# Side-chain replacements in a minibinder against nicotinate-nucleotide adenylyltransferase

The target is nicotinate-nucleotide adenylyltransferase from Bacteroidota.

Target sequence: MIHQNPSKIFRVVVYGPESTGKTTLCQDLAAHYKTQWVPEFARLYLQKKWDKKREVCSIEDLPLIAKGQMELENQLITKANKILFCDTNILVTQIWSETHFDGYCDPIIKQTVDQVHYDFYLLTGIDVPWEQDDLRDRPNDRKNMFKYFHKNLISKDLKFKYIKGSREKRIKTAQTAIDSIFLLDAESERL

Starting binder sequence: MDSSDYSSPEEYIRFILERAQELLENGEAPPEPEKGTPAYLFLKAFFYGPEGLKEAEELLERLQ

The predicted pose of the binder on its target:
Amino acid sequence: MIHQNPSKIFRVVVYGPESTGKTTLCQDLAAHYKTQWVPEFARLYLQKKWDKKREVCSIEDLPLIAKGQMELENQLITKANKILFCDTNILVTQIWSETHFDGYCDPIIKQTVDQVHYDFYLLTGIDVPWEQDDLRDRPNDRKNMFKYFHKNLISKDLKFKYIKGSREKRIKTAQTAIDSIFLLDAESERL
Amino acid sequence: MDSSDYSSPEEYIRFILERAQELLENGEAPPEPEKGTPAYLFLKAFFYGPEGLKEAEELLERLQ
């Protein structure tokens, strides 16, 4: 069983395809709001798997990645100051399972996605023109992955802000959206 | 690979969690492998999408 611990902390997920600046955005936002951020567990998991076994991700890895990501989130939320920035979440793990393994997703992941709560999503765009430095650019994959990420936000009626442009513009757009949420909360408390 | 190469999946997860906490305590993000290495290619392949994973699997088979 994968369980999200209850908390008053506002959970913001940085969400989108590879090479869209998710980790940098998470770090910058966590620094700005003087709080914690949750690193992408899958990256550490798969790095270690490669180092030891010279194997890529298999379908059996995804439930373990989902469990580890949630355990990391649960640990870090206890240290968060009002808001926690998550570099991906279990919905992203479900998306990877479905896109990479012919639509299959382990029931433990699917059930957990239906039970968890995240307050806001920052959907990172694929219009990052300066960071195309890998040898295996996959324009069709990245475009298709973005469509899948976007469709899941819409179909699940999740609140999000589309994040695009330069690094500086992306950070400012995210801060403005988040500050607007907290400004409304502060005004409500005064009224 | 079988579970005898690791004490258990739970111990593997626990190791990764400990590593993540250490990086965060030092103000660090997870490191990226060096560009142009096999690790960079194969780690990135999964995250790019299903065609990237398929190509990585085919390449790995040819290297064996």
């Amino acid at each position: 069983m994968i369980h999200q611990n209850p908390s008053k902390i506002f959970r913001v997920v940085v969400y989108g395809p590879e090479s869209t600046g998710k980790t940098t955005l998470c770090q910058d936002l966590a620094a700005h709001y003087k709080t914690q951020w949750v690193p992408e567990f899958a990256r550490l998991y798969l790095q270690k798997k490669w180092d030891k076994k010279r194997e890529v991700c298999s379908i059996e890895d995804l439930p373990l990645i989902a469990k580890g990501q949630m355990e990391l989130e649960n640990q870090l939320i206890t240290k968060a100051n009002k808001i926690l920035f998550c570099d991906t979440n279990i919905l992203v793990t479900q998306i990877w399972s479905e896109t990479h393994f012919d639509g299959y997703c382990d029931p433990i992941i699917k059930q957990t996605v239906d039970q968890v709560h995240y307050d806001f999503y920052l959907l990172t765009g694929i219009d990052v023109p300066w960071e195309q430095d890998d040898l295996r650019d996959r324009p069709n994959d990245r475009k298709n992955m973005f469509k899948y990420f976007h469709k899941n936000l819409i179909s699940k009626d999740l609140k999000f802000k589309y994040i695009k442009g330069s690094r500086e513009k992306r950070i400012k757009t995210a801060q403005t959206a988040i500050d607007s949420i907290f400004l409304l909360d502060a005004e409500s408390e005064r009224l | 690979m079988d579970s005898s190469d690791y004490s258990s999946p739970e111990e593997y997860i626990r190791f990764i969690l400990e590593r993540a906490q250490e990086l965060l305590e030092n103000g660090e993000a997870p490191p990226e492998p060096e560009k142009g290495t096999p690790a960079y290619l194969f780690l990135k392949a999964f995250f790019y999408g299903p065609e990237g994973l398929k190509e990585a699997e085919e390449l790995l088979e040819r290297l064996q």

All structures and binding effects described here are predicted by computation, not measured.

1. The binder replacements p.Leu24Phe and p.Leu43Phe are predicted to be severely damaging, so the starting design remains the incumbent, the best so far and the basis of the next step. Leu24 originally rests against target Trp37, Pro39 and Leu76, and Leu43 against target Arg43 and Leu46. The variant cannot be placed reliably, perhaps because one or both rings fit poorly.

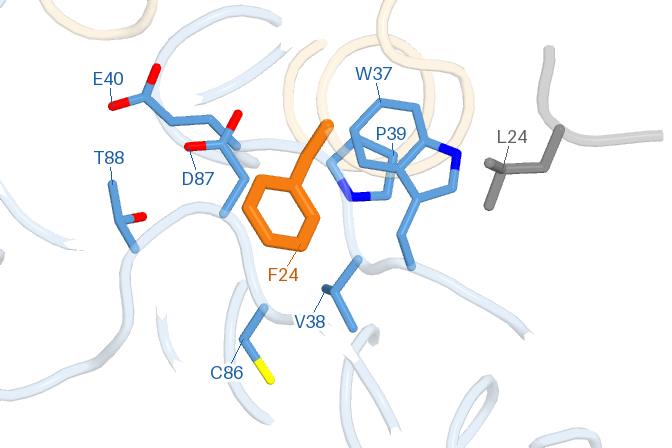
Replacement p.Leu24Phe, overlaid on the earlier pose, with the old side chain gray, the new one orange, and target residues including Trp37 and Pro39 blue. Dashes in these pictures mark polar contacts in a single prediction; the text counts only contacts that most of the models share.

2. With p.Phe15Glu and p.Ala39Val, the design is predicted to bind better and becomes the incumbent. Glu15 preserves the packing against target Lys48 and adds a salt bridge to it. Ala39 only grazes target Gln47, whereas valine reaches Leu46, Gln47 and Trp50. Either charge pairing or fuller packing could explain the gain.

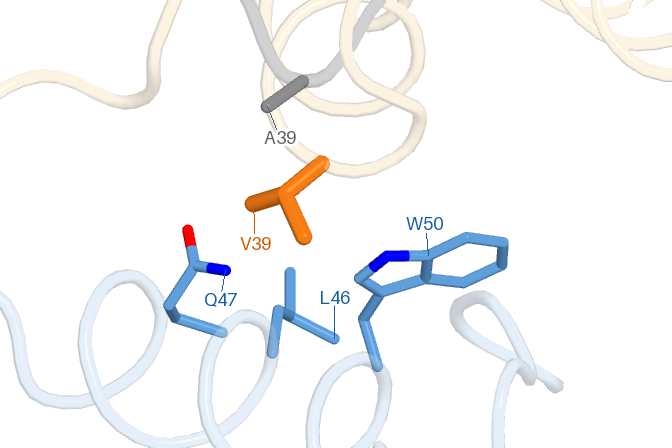
Replacement p.Ala39Val beside target Leu46, Gln47 and Trp50, with the old binder overlaid on the new pose.

3. Combining p.Val39Trp, p.Leu41His and p.Glu51Pro is predicted to be damaging, and the incumbent stays. Trp39 adds contact with target Val56 and a hydrogen bond to Gln47, but His41 loses leucine's hold on target Leu135. That loss, or proline's effect on the binder's third helix, may outweigh the additions.

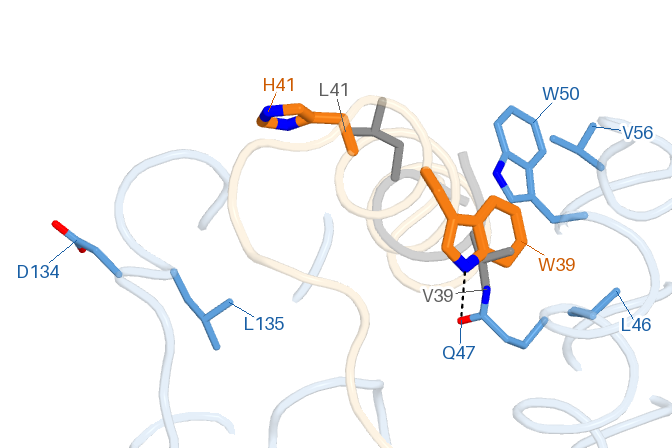
Replacements p.Val39Trp and p.Leu41His with target Gln47, Trp50, Val56 and Leu135.

4. A variant carrying p.Leu24Ile and p.Pro50Leu is predicted to bind worse and is dropped. Leu50 settles against target Thr99 and His100, which proline scarcely reaches, but Ile24 loses target Trp37. Side-chain shape may therefore matter at binder position 24, beyond hydrophobicity alone.

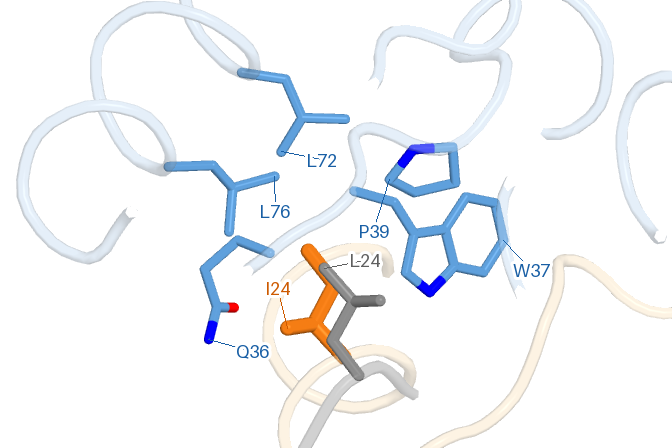
Replacement p.Leu24Ile near target Trp37, Pro39 and Leu76.

5. The pair p.Val39Met and p.Leu59Ile is predicted to be highly damaging and is discarded. In the incumbent, Val39 lies against target Leu46, Gln47 and Trp50, and Leu59 against target Asp134 and Leu135. Both replacements stay hydrophobic, yet no dependable binding arrangement emerges, leaving the cause unresolved.

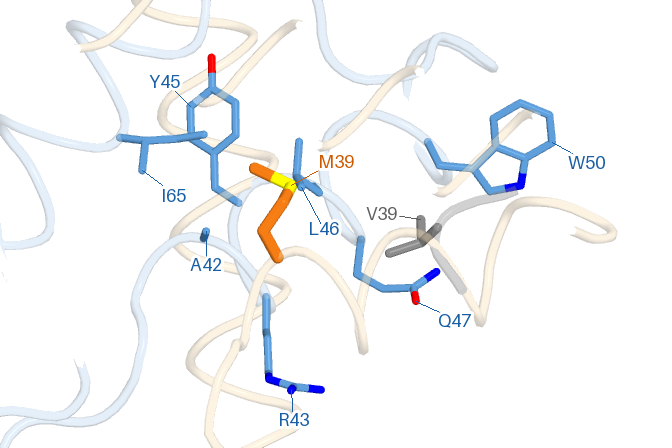
Replacement p.Val39Met, overlaid on the earlier pose, near target Leu46, Gln47 and Trp50.

6. After p.Pro38Ile, p.Leu41Glu, p.Phe42Tyr and p.Glu51Pro, the design is predicted to bind far worse, so the incumbent stands. Ile38 still meets target Trp50, and Tyr42 hydrogen-bonds to the backbone of target Cys57. However, charged Glu41 abandons nonpolar target Leu135, and binder Glu15 and Val39 also lose packing, which together may explain the decline.

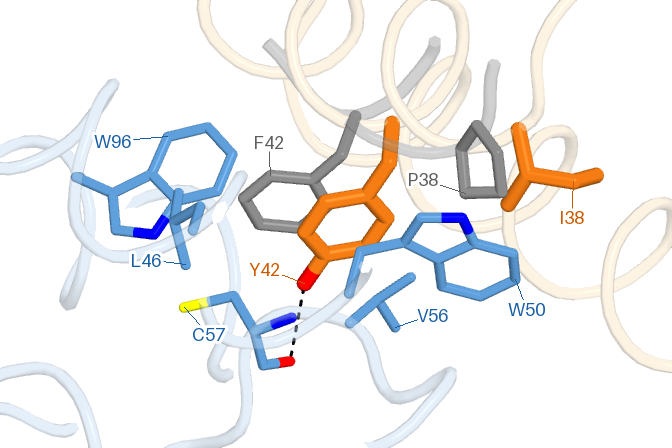
Replacements p.Phe42Tyr and p.Pro38Ile with target Trp50, Val56 and Cys57.

7. Together, p.Leu41Ala and p.Phe46Val are predicted to be strongly damaging, and neither is kept. Ala41 hardly reaches target Leu135, while Val46 retains target Trp96 but loses His100. Both side chains shrink, so reduced surface burial is a plausible cause.

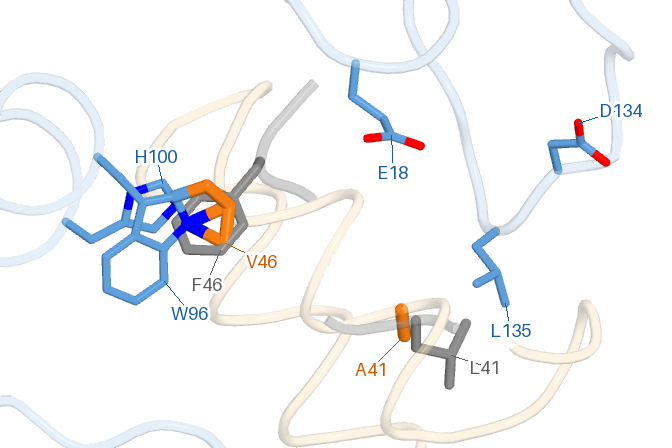
Replacements p.Phe46Val and p.Leu41Ala with target Trp96, His100 and Leu135.

8. The set p.Glu10Asp, p.Tyr12Trp, p.Phe42His and p.Tyr48Leu is predicted to be tolerated, with essentially no change, and the incumbent remains. Asp10 forms a salt bridge with target Lys67, Trp12 extends to target Lys53, and His42 trades target Leu46 for Val56. These new contacts may offset the hydrogen bonds lost with both tyrosines, including those from Tyr48 to target Trp130 and Asp137.

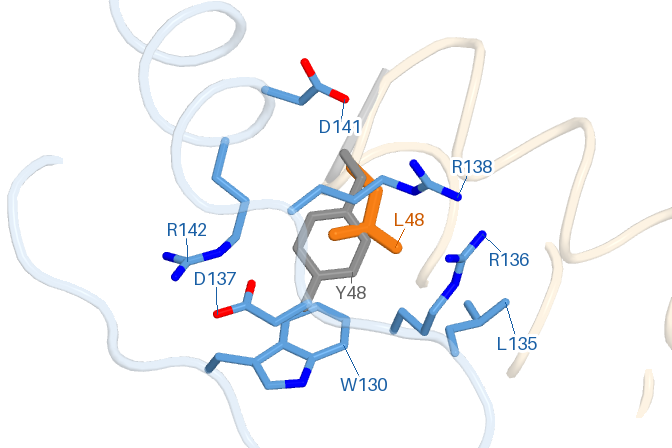
Replacement p.Tyr48Leu among target Trp130, Asp137, Arg138 and Arg142.

9. With p.Ile16Thr, p.Phe47Tyr, p.Tyr48Pro and p.Gly49Ile, the variant is predicted to bind much worse and is rejected. The binder shifts on the target. Thr16 loses target Tyr45 and Lys48, Tyr47 keeps only target Glu18, Pro48 forfeits tyrosine's hydrogen bonds, and Ile49 loses the backbone bond to target His100. Adding proline and removing flexible glycine may distort the end of the second helix.

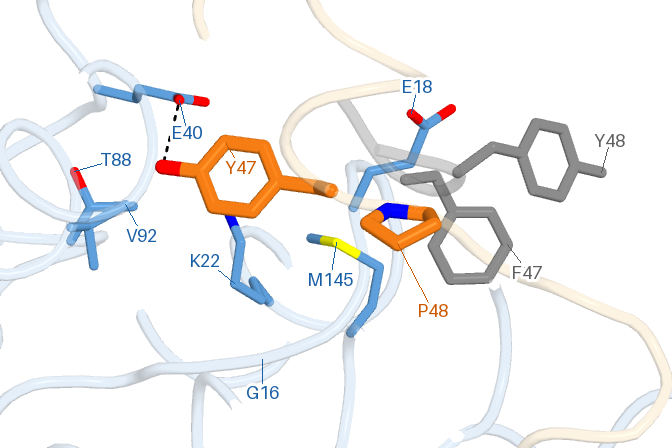
Replacements p.Phe47Tyr and p.Tyr48Pro with target residues including Glu18 and Met145.

10. Introducing p.Pro38Asn and p.Leu43Tyr is predicted to be severely damaging, leaving the incumbent in place. Pro38 normally contacts target Trp50, and Leu43 target Leu46, but the variant has no trustworthy placement. As in step 1, a ring at position 43 is suspect, although neither step isolates it.

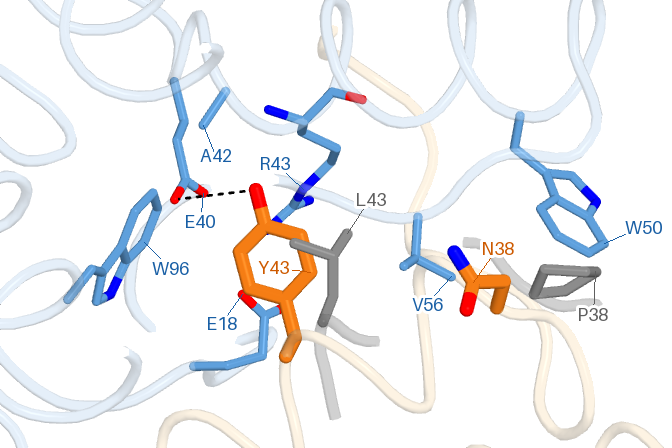
Replacements p.Leu43Tyr and p.Pro38Asn near target Glu18, Arg43 and Trp50.

11. The combination p.Tyr12Phe, p.Glu15Tyr, p.Ala29Tyr and p.Pro38Arg is predicted to bind far worse and is set aside. Phe12 keeps its packing but loses its hydrogen bonds, and Arg38 still touches target Trp50. Tyr15 gives up the salt bridge to target Lys48. Tyr29 moves from target Trp37 to Pro39, possibly displacing binder Pro30, which loses target Pro39 and Leu44.

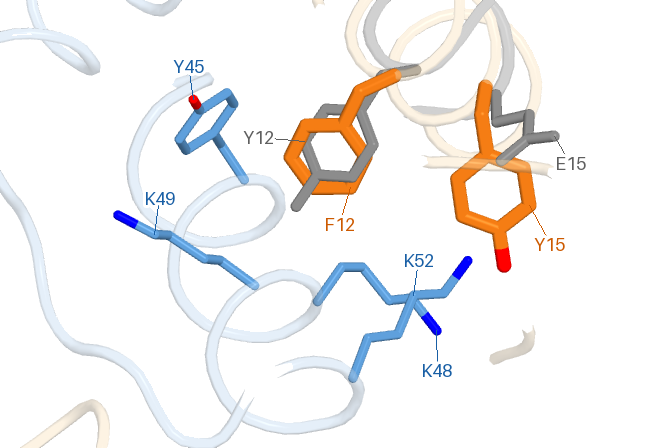
Replacements p.Tyr12Phe and p.Glu15Tyr beside target Tyr45, Lys48 and Lys49.

12. Applied together, p.Tyr6Phe, p.Tyr12Phe, p.Gln21Asn and p.Gly36Asn are predicted to be highly damaging, and the incumbent holds. Beforehand, Tyr6 contacts target Lys53, Tyr12 bonds to the target backbone, Gln21 bonds to target Gln75, and Gly36 skims target Asp134. The shorter Asn21 might miss its partner, but without a reliable model of the complex this is conjecture.

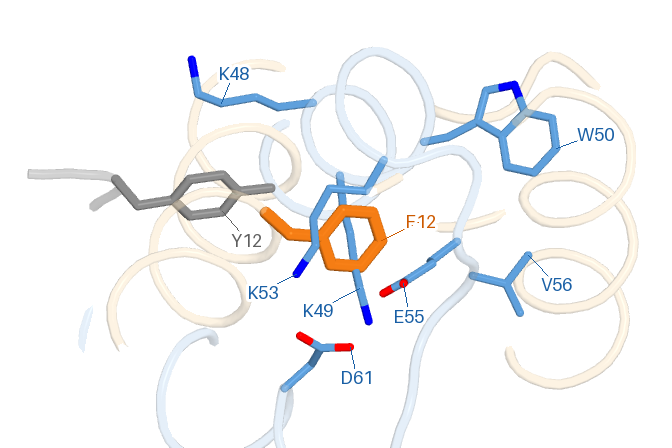
Replacement p.Tyr12Phe, overlaid on the earlier pose, near target Lys48, Lys49 and Lys53.

13. A design bearing p.Leu24Gln, p.Leu43His and p.Phe46Met is predicted to bind worse and is not retained. Gln24 exchanges packing on target Trp37 for a bond to its backbone, and His43 loses target Leu46. Met46 maintains contact with target Trp96 and His100, so the two lost leucines seem the likelier cause.

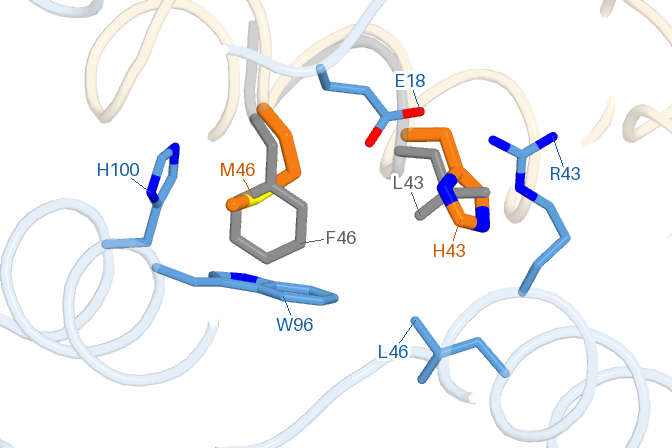
Replacements p.Phe46Met and p.Leu43His with target Arg43, Leu46, Trp96 and His100.

14. The replacements p.Leu23Lys and p.Leu59Arg are predicted to be strongly damaging, and both are dropped. Lys23 leaves target Leu44, while Arg59 bonds to the backbone of target Asp134 but loses Leu135. Charged side chains appear to be poor partners for these two target leucines.

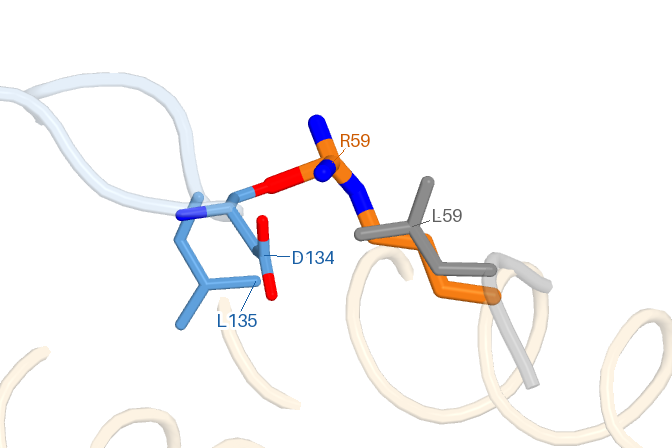
Replacement p.Leu59Arg beside target Asp134 and Leu135.

15. The set p.Tyr12Phe, p.Glu34Pro and p.Phe47Gln is predicted to be advantageous and gives a new incumbent. Phe12 lies against target Tyr45, Lys48 and Lys49 without tyrosine's hydrogen bonds, and position 34 has no lasting contact either way. Gln47 covers less surface than phenylalanine but keeps the polar target residues Glu18, Ser19 and Arg142. New hydrogen bonds join binder Lys44 to target Ser19, and the Phe46 backbone to target His100. A better polar match or a stiffer loop could contribute.

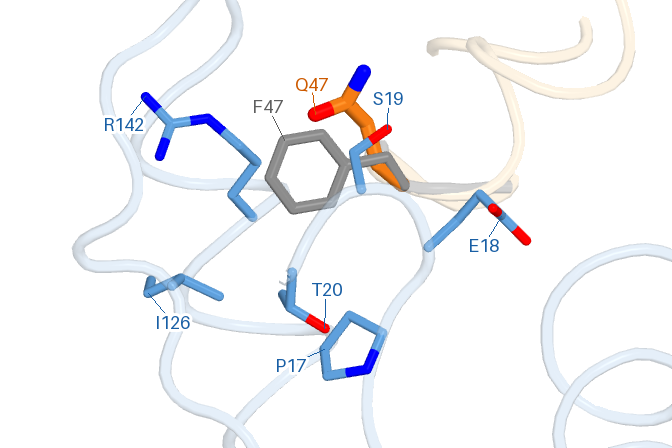
Replacement p.Phe47Gln among target Glu18, Ser19 and Arg142.

16. With p.Leu23Phe, p.Glu51Leu and p.Ala56Ile, the design is predicted to bind far worse than the incumbent, which stays. Ile56 gains packing on target Leu135, and position 51 remains peripheral. Phe23, however, only brushes target Leu44, and binder Phe46 loses its backbone bond to target His100; these losses may dominate.

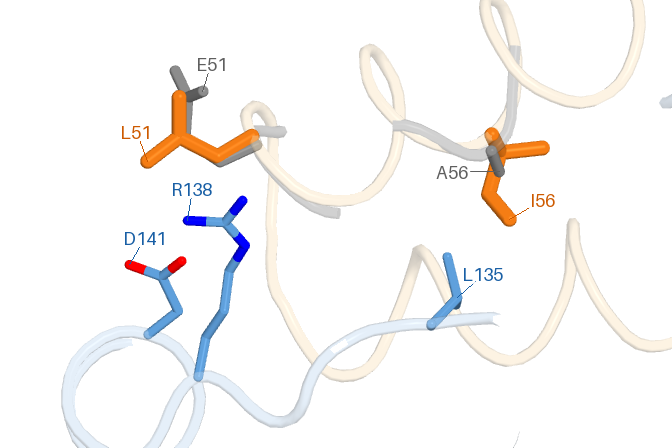
Replacements p.Glu51Leu and p.Ala56Ile near target Leu135, Arg138 and Asp141.

17. Combining p.Asp2Glu, p.Gly36Asn, p.Pro50Lys and p.Leu63Met is predicted to be advantageous, and all four enter the incumbent. Unlike glycine, Asn36 nestles against target Asp133 and Asp134 and hydrogen-bonds to the latter. Lys50 forms a salt bridge with target Asp102 and a backbone hydrogen bond with Thr99, plausibly using the amide hydrogen that proline lacks. Positions 2 and 63 make no persistent contact, so the new polar bonds are the likelier explanation.

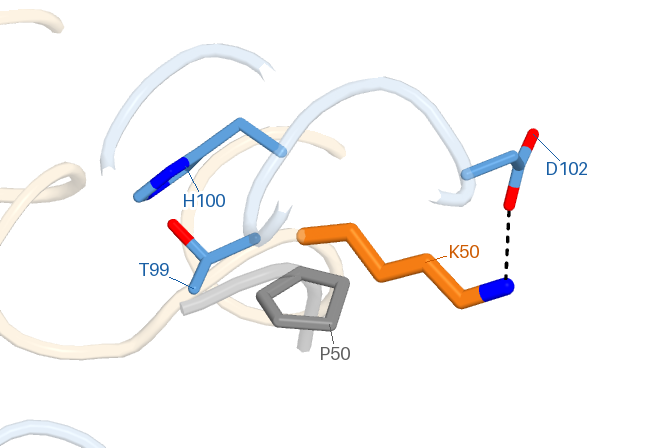
Replacement p.Pro50Lys with target Thr99, His100 and Asp102.

The best design overall carries the replacements from steps 2, 15 and 17 and is predicted to bind far better than the starting design.

Its sequence is: MESSDYSSPEEFIREILERAQELLENGEAPPEPPKNTPVYLFLKAFQYGKEGLKEAEELLERMQ

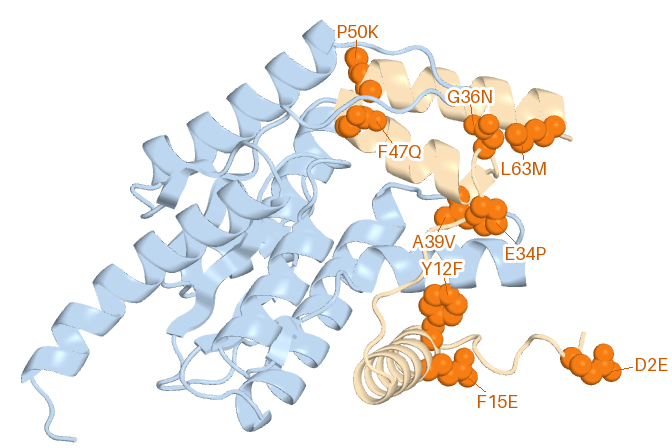
The whole final complex, with the target pale blue, the binder pale orange and side chains that differ from the start as orange spheres.

The predictions favor a hydrophobic face on the binder's first helix: Phe12, Ile13, Ile16 and Leu17 cover the region around target Phe41 and Tyr45, while Leu23 and Leu24 meet target Leu44 and Trp37. Further along the binder, they favor compact Pro38 and Val39 at target Trp50, aromatic Phe46 at target Trp96 and His100, and leucines at positions 41, 43 and 59.

Around this packing, the preferred partners are polar: an acid at binder position 15 for target Lys48, a base at 50 for target Asp102, and amides at 21, 36 and 47 for target Gln75, Asp134 and Glu18, respectively. Binder Tyr48 and Gly49 supply further hydrogen bonds.

Because every step combines replacements, preferences at single positions remain inferences. Within that limit, the predictions argue against rings at binder position 43, large residues at 39, charges at 23, 41 or 59, smaller side chains at 41 and 46, and proline at 48 alongside loss of Gly49.